Mutating a minibinder against thioredoxin-dependent peroxiredoxin

Target sequence: MINSSEELEVGQEAPDFTLTDATGATRTLSELRGTPAIVYFYPAAFTPGCTTEACDFRDNLGAFQSAGYVVLGISPDPASRLAEFADAEQLSFPLLSDEDAATAKAWGAWGQKTVNGRTFDGVIRSTIVVDAEGVVSAVEYNVDPNGHVARLREALAVGSGGSE

Starting binder sequence: SLIDKLLDIFEKMRRNFKAYLKEFIKNARELAKQGKKEEVEPILKYVGQFFDESEMKEIYDELDKQ

The predicted pose of the binder on its target:
């Protein structure tokens, strides 16, 4: 499936954003210079694929953090629903609210989906890695949430030092 | 209304897809049987913004059964 927004490419500067997280605090990507970031987009809190993906990131958060990464999850949910999601699934990394999907669109994580010959638009499940200088260092669009985090750790050479 | 009920079920399905899928399908079929088939597709387009492709495939597979 080819989405309709322009996908980011490795080597380009990632578009900046300032979004509200689940606690009501604001998060700005450009304030993370010096720290690489894993930025992933998902359609909606609480749905099965999105829950699987978030819980896998939760379970591997220590390994990503030990490798120097910050993990940020972005969806069009209001911050209050993200707070419920984080509480329900014990998510300890920031969940960011992109209610108008402007960040998803700027990051190529929005597009047309086709299922059984029917079409609709929405967030495309995606993971983009941004290096310490704010440059895109890895992209994956149309992500299968099952097994994604394990594959991401392998792609980023993130060690197996975390348990749980 | 059936539309309001369907949207209420959708909101629950966002939190627990498997638990409410059958109820959603039942009410979507009931709406279609009451001669309001043209109202079902816009609802599905709206909900498709909030589910991934595998979840929407499951919905459509169920609706496409007799």
């Amino acid at each position: 499936m080819i989405n309709s927004s322009e996908e980011l490419e490795v080597g380009q500067e990632a578009p900046d954003f300032t979004l509200t997280d689940a606690t009501g605090a604001t998060r700005t990507l450009s304030e993370l210079r010096g720290t690489p970031a894993i930025v992933y987009f998902y359609p909606a809190a609480f749905t099965p694929g999105c829950t699987t993906e978030a819980c896998d990131f939760r379970d591997n958060l220590g390994a990503f953090q030990s490798a120097g990464y910050v993990v940020l999850g972005i969806s069009p949910d209001p911050a209050s629903r993200l707070a419920e999601f984080a509480d329900a699934e014990q998510l300890s990394f920031p969940l960011l609210s992109d209610e108008d999907a402007a960040t998803a669109k700027a990051w190529g994580a929005w597009g047309q989906k086709t299922v059984n010959g029917r079409t609709f638009d929405g967030v495309i499940r995606s993971t983009i890695v941004v290096d310490a200088e704010g440059v895109v260092s890895a992209v994956e669009y149309n992500v299968d949430p099952n097994g994604h985090v394990a594959r991401l750790r392998e792609a980023l050479a993130v060690g197996s030092g975390g348990s749980e | 209304s059936l539309i309001d009920k369907l949207l209420d079920i959708f909101e629950k399905m966002r939190r627990n897809f498997k638990a409410y899928l059958k109820e959603f399908i039942k009410n979507a079929r009931e709406l279609a049987k009451q001669g309001k088939k043209e109202e079902v597709e816009p609802i599905l387009k709206y909900v498709g913004q909030f589910f991934d492709e595998s979840e929407m495939k499951e919905i459509y597979d169920e609706l496409d059964k007799q």

All structures and outcomes described here were computed, and none was measured experimentally.

1. Arg14Phe+Tyr60His was likely a large setback relative to the starting design, the first reference. Binder Arg14 had formed a salt bridge with target Asp77, and binder Tyr60 had packed against target Val115, Asn116 and Arg118. The variant could not be placed reliably. It removed a charge at one site and put a smaller, more polar ring at the other, but these effects could not be separated.

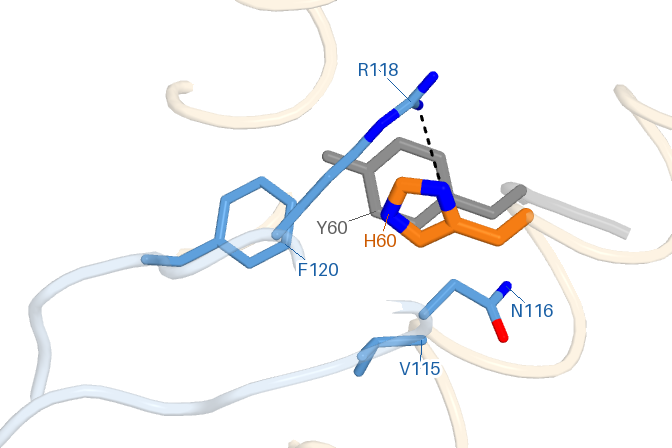
Tyr60His beside target Val115, Asn116, Arg118 and Phe120, with the old side chain gray, the new one orange and target residues blue. Here and below, any dashes link polar atoms that lie close in one sampled model; the discussion ignores those that don't recur across predictions.

2. In terms of predicted binding, Glu11Asp+Gln49Thr+Asp64Tyr was a step backward from the reference. Binder Glu11 and Asp64 had paired with target Arg81 and Arg118, respectively, while binder Gln49 had only grazed the surface around target Trp110. One acid was shortened and the other removed, but with no dependable pose the cause stayed open.

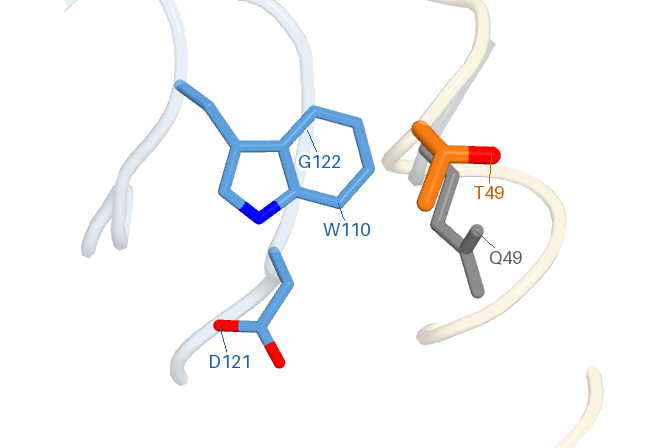
Gln49Thr near target Trp110, Asp121 and Gly122.

3. The predicted effect of Arg15Tyr+Gln49Arg+Phe51Tyr on binding was favorable, and this variant became the reference. In helix 1, binder Arg15 had paired with target Glu84 but sat close to the like charge of target Arg81. Tyr15 hydrogen-bonded to both and packed on target Phe46 and Arg81, plausibly relieving repulsion. Binder Tyr51 kept its predecessor's contacts with target Thr47 and Lys113 and added Pro48, while binder Arg49 remained peripheral. Binder Phe50 also gained packing on target Ala44. No mutation could be credited alone.

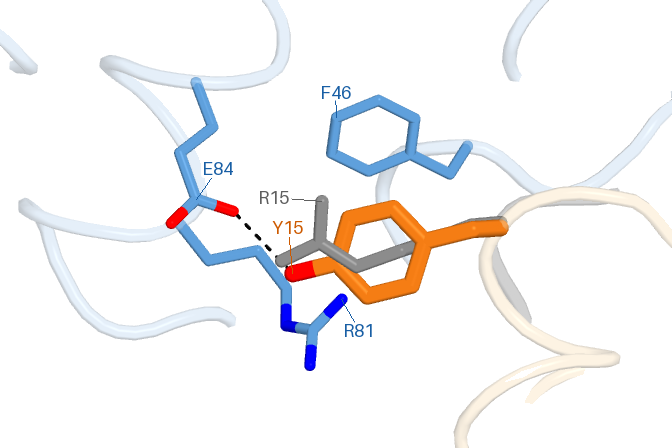
Arg15Tyr with target Phe46, Arg81 and Glu84.

4. Scored the Arg14Lys+Tyr51Phe variant; predicted verdict detrimental. Binder Lys14 lost the arginine's salt bridge to target Asp77 and only brushed Arg81. In the binder's loop, Phe51 made just faint contact with target Thr47 and Lys113, where tyrosine had packed and formed a backbone hydrogen bond. Either loosened site could have contributed.

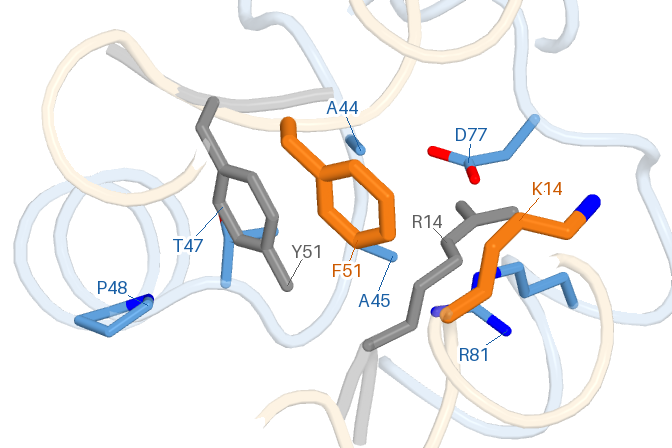
Arg14Lys+Tyr51Phe with target Thr47, Pro48, Asp77 and Arg81.

5. Glu11Asp+Asp64Glu was likely a wash, and the reference stayed. The mutations gave up salt bridges to target Arg81 and Arg118, while binder Arg14 gained a backbone hydrogen bond to target Arg81 and binder Tyr15 packed on target Glu84. The two ion pairs therefore seemed dispensable, or at least easily offset.

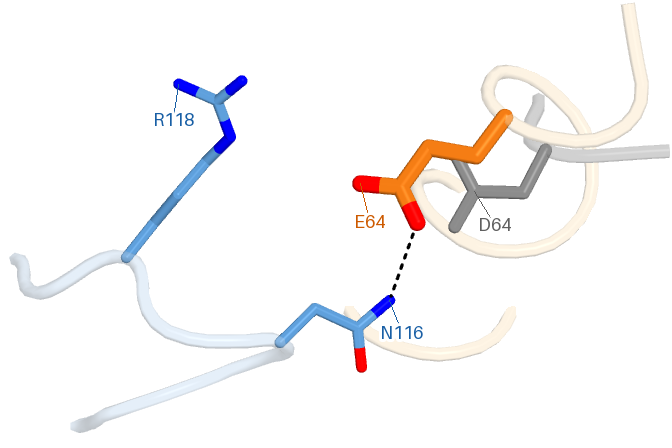
Asp64Glu near target Asn116 and Arg118.

6. For predicted binding, Glu41Phe+Arg49Asn+Asp52Tyr was a long step backward. Binder Glu41 and Arg49 had hardly met the target, but binder Asp52 had formed a salt bridge with target Arg125. No convincing complex emerged. Trading that acid for a bulky neutral ring was the most plausible cause, although it was not isolated.

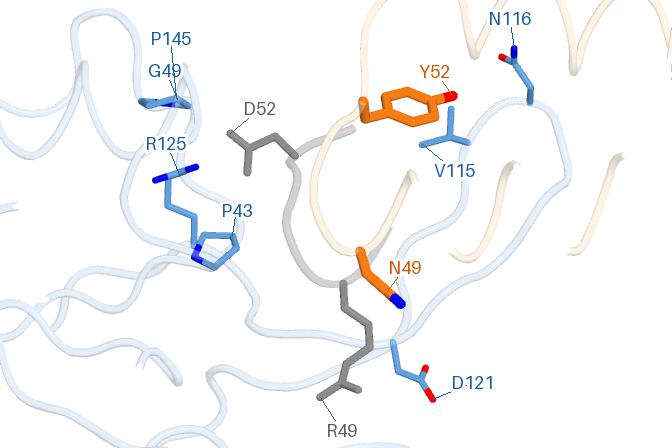
Asp52Tyr and Arg49Asn laid onto the earlier design's pose, near target Pro43, Asp121, Arg125 and Pro145.

7. The computed effect of Tyr60Phe on binding was neutral, so it was not carried forward. In binder helix 4, phenylalanine packed on target Val115, Asn116 and Arg118 just as tyrosine had. This suggested that the site relied on nonpolar surface and had little use for the hydroxyl.

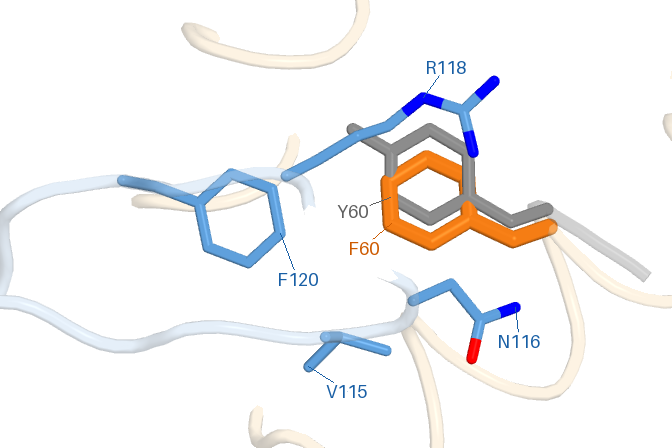
Tyr60Phe with target Val115, Asn116, Arg118 and Phe120.

8. For Arg14Tyr+Tyr15Asp+Tyr51Leu, the predicted verdict was strongly detrimental. The binder's position became uncertain. It had lost the charge that paired with target Asp77, the ring that lay on target Phe46 and Arg81, and the ring against target Thr47 and Pro48. Binder Asp15 may also have put a negative charge too near target Glu84.

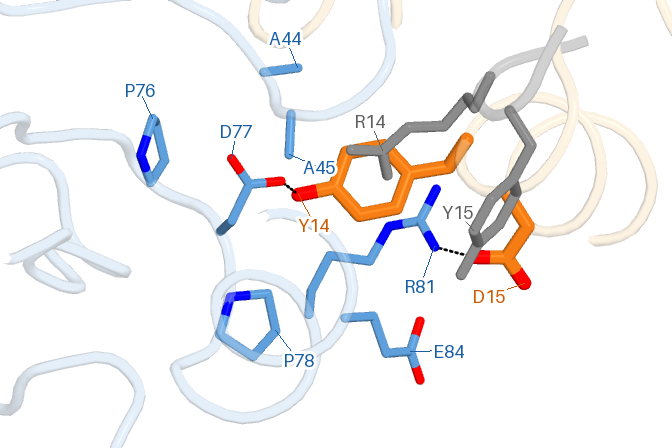
Arg14Tyr and Tyr15Asp near target Asp77, Arg81 and Glu84.

9. Arg14Gln+Tyr15Phe+Tyr51Phe was likely a setback. Both binder rings survived without their hydroxyls, and glutamine could not form the salt bridge to target Asp77. Phenylalanine at binder position 15 also lacked a polar group to offer target Arg81 and Glu84. That may have mattered, but the pose was too uncertain to show it.

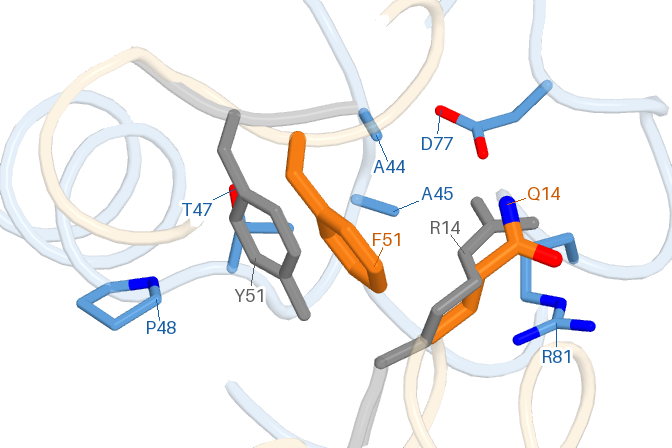
Arg14Gln+Tyr51Phe near target Thr47, Pro48, Asp77 and Arg81.

10. In predicted binding, Phe17Met+Phe50Trp+Lys57Arg fell far behind the reference. Binder Phe17 and Phe50 had rested on target Pro48 and Ala44, while binder Lys57 had only skimmed target Val115 and Asn116. The variant had no trustworthy placement. A flexible methionine or a larger indole may have fitted these small target residues poorly.

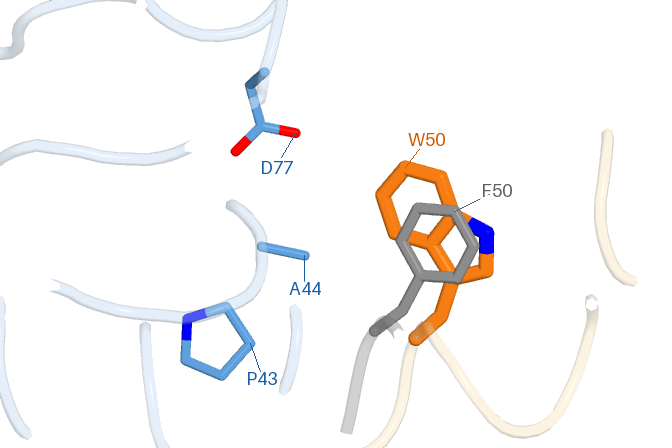
Phe50Trp laid onto the earlier design's pose, near target Pro43, Ala44 and Asp77.

11. The modelled effect of Glu53Pro on binding was favorable, making this variant the reference. Binder Glu53 had packed on target Lys113 and Val115. Proline kept the Lys113 contact, and binder Lys57 now packed on Val115. Binder Arg14 gained a backbone hydrogen bond to target Arg81, while binder Lys45 lost one to the backbone of target Thr119. Proline often suits the first turn of a helix, so it may have steadied the start of helix 4.

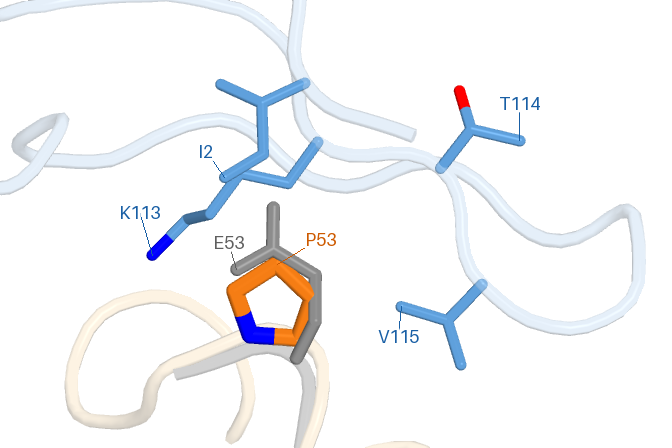
Glu53Pro with target Lys113, Thr114 and Val115.

12. Scored the Asp52Glu variant; predicted verdict severely detrimental. Binder Glu52 kept the salt bridge to target Arg125 and even added packing against it, so the contacts did not explain the result. The extra methylene may have disturbed the spacing or the loop leading into helix 4. With Asp52Tyr also in a losing variant, this position appeared to need a short acid.

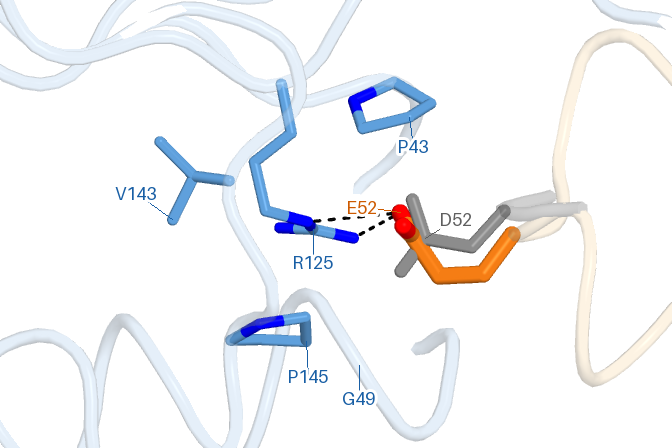
Asp52Glu with target Pro43, Gly49, Arg125 and Pro145.

13. Arg14Leu+Tyr60Leu was likely an improvement, and became the reference. Binder Leu14 gave up the salt bridge to target Asp77 and the packing on Arg81, but kept its backbone hydrogen bond and removed a like charge beside Arg81. The salt bridge was thus apparently not essential, despite the losses in earlier variants lacking it. Binder Leu60 packed on target Val115 and Arg118 and exchanged Asn116 for Phe120, a good partner for an aliphatic side chain. Binder Glu41 replaced Asp64 as the partner of target Arg118, and binder Lys45 hydrogen-bonded to target Thr119. Neither leucine was tested alone.

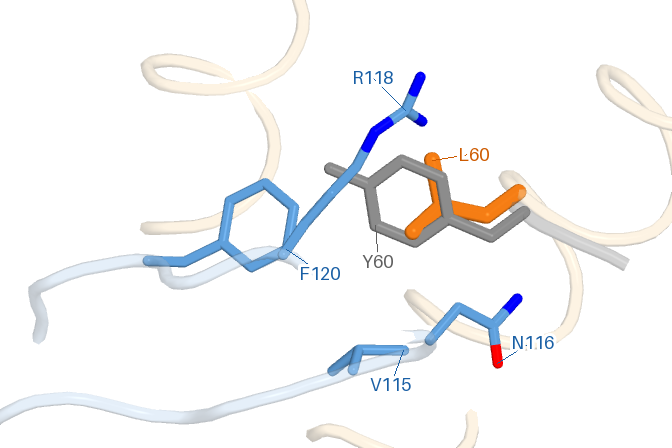
Tyr60Leu with target Val115, Asn116, Arg118 and Phe120.

14. In terms of expected binding, Leu14His+Glu55Arg+Lys57Leu was a major step backward. Binder Glu55 had packed on target Pro48 and hydrogen-bonded to the Gly49 backbone, and binder Lys57 had packed on target Val115 and hydrogen-bonded to Asn116. No reliable pose was found. Arginine would be a poor acceptor for a backbone amide and leucine has no polar tip, while the part played by binder His14 was unclear.

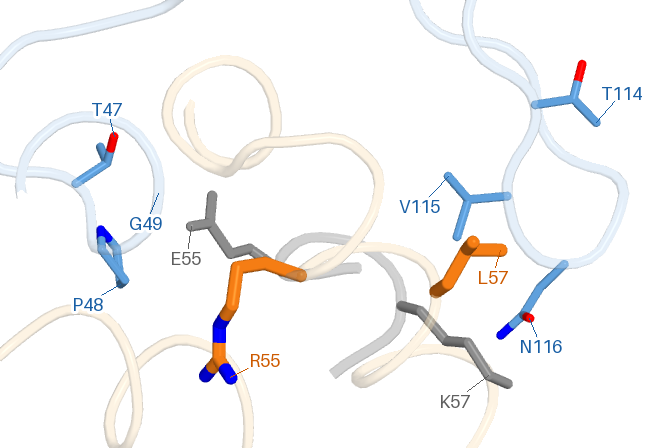
Glu55Arg and Lys57Leu laid onto the earlier design's pose, near target Pro48, Gly49, Val115 and Asn116.

15. The predicted effect of Leu44Gln+Glu55Ala+Lys57His on binding was strongly detrimental. Binder Leu44 had made only marginal contact with target Arg118 and Phe120, though it may have supported the binder's own fold. The pose was again unresolved. As in the previous variant, binder Glu55 and Lys57 were replaced together, which hinted that at least one mattered.

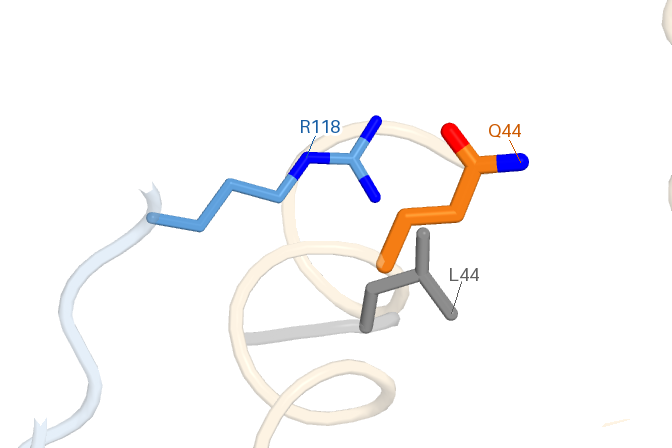
Leu44Gln laid onto the earlier design's pose, near target Arg118.

16. For Lys45Asn+Arg49Tyr+Asp61His, the computed verdict was heavily detrimental. Binder Lys45 had hydrogen-bonded to target Thr119 and packed on Phe120, binder Asp61 had hydrogen-bonded to target Asn116, and binder Arg49 had lain at the fringe. The variant did not settle convincingly on the target. Asparagine may have been too short to replace lysine, but the other mutations could also have been responsible.

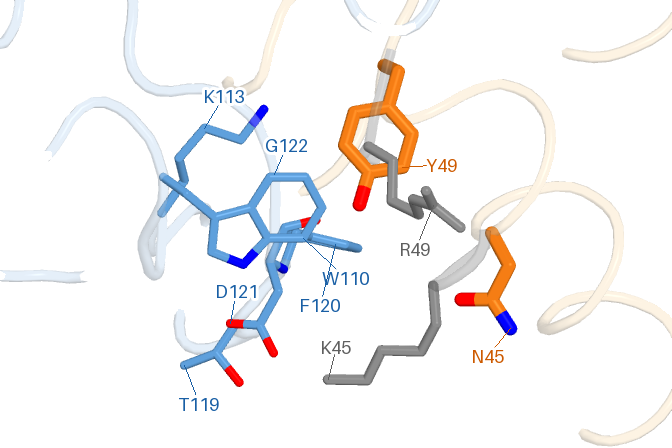
Arg49Tyr and Lys45Asn laid onto the earlier design's pose, near target Trp110, Lys113, Thr119 and Phe120.

The best design overall was variant 13, carrying Arg14Leu+Arg15Tyr+Gln49Arg+Phe51Tyr+Glu53Pro+Tyr60Leu. Its modelled interface was well defined, and it was predicted to bind far better than the starting design.

Final binder sequence: SLIDKLLDIFEKMLYNFKAYLKEFIKNARELAKQGKKEEVEPILKYVGRFYDPSEMKEILDELDKQ

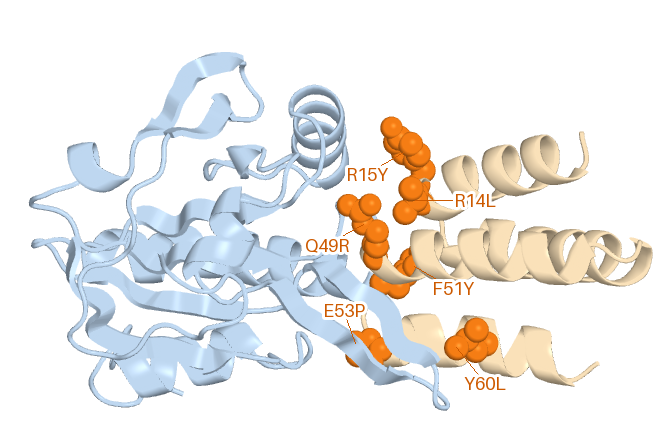
The final complex, with the target pale blue, the binder pale orange and side chains that differ from the start as orange spheres.

For this target, the predictions most clearly favored aspartate at binder position 52, facing target Arg125, followed by proline at 53. They also favored uncharged side chains near target Arg81: leucine at binder 14, and at 15 a tyrosine able to both pack and hydrogen-bond. Binder Phe17, Phe50 and Tyr51 covered target Ala44, Thr47 and Pro48, while nonpolar Met56 and Leu60 covered target Val115 and Phe120. Polar support came from binder Glu41 to target Arg118, Lys45 to Thr119, Glu55 to the Gly49 backbone, and Lys57 and Asp61 to Asn116. The acids at binder 11 and 64 tolerated a change in length.

The predictions argued against lengthening binder Asp52, even with its charge preserved. More tentatively, since these mutations came in groups, they disfavored rings at binder 14, removing the tyrosines at 15 and 51, altering Phe17 and Phe50, and replacing Lys45, Glu55 or Lys57.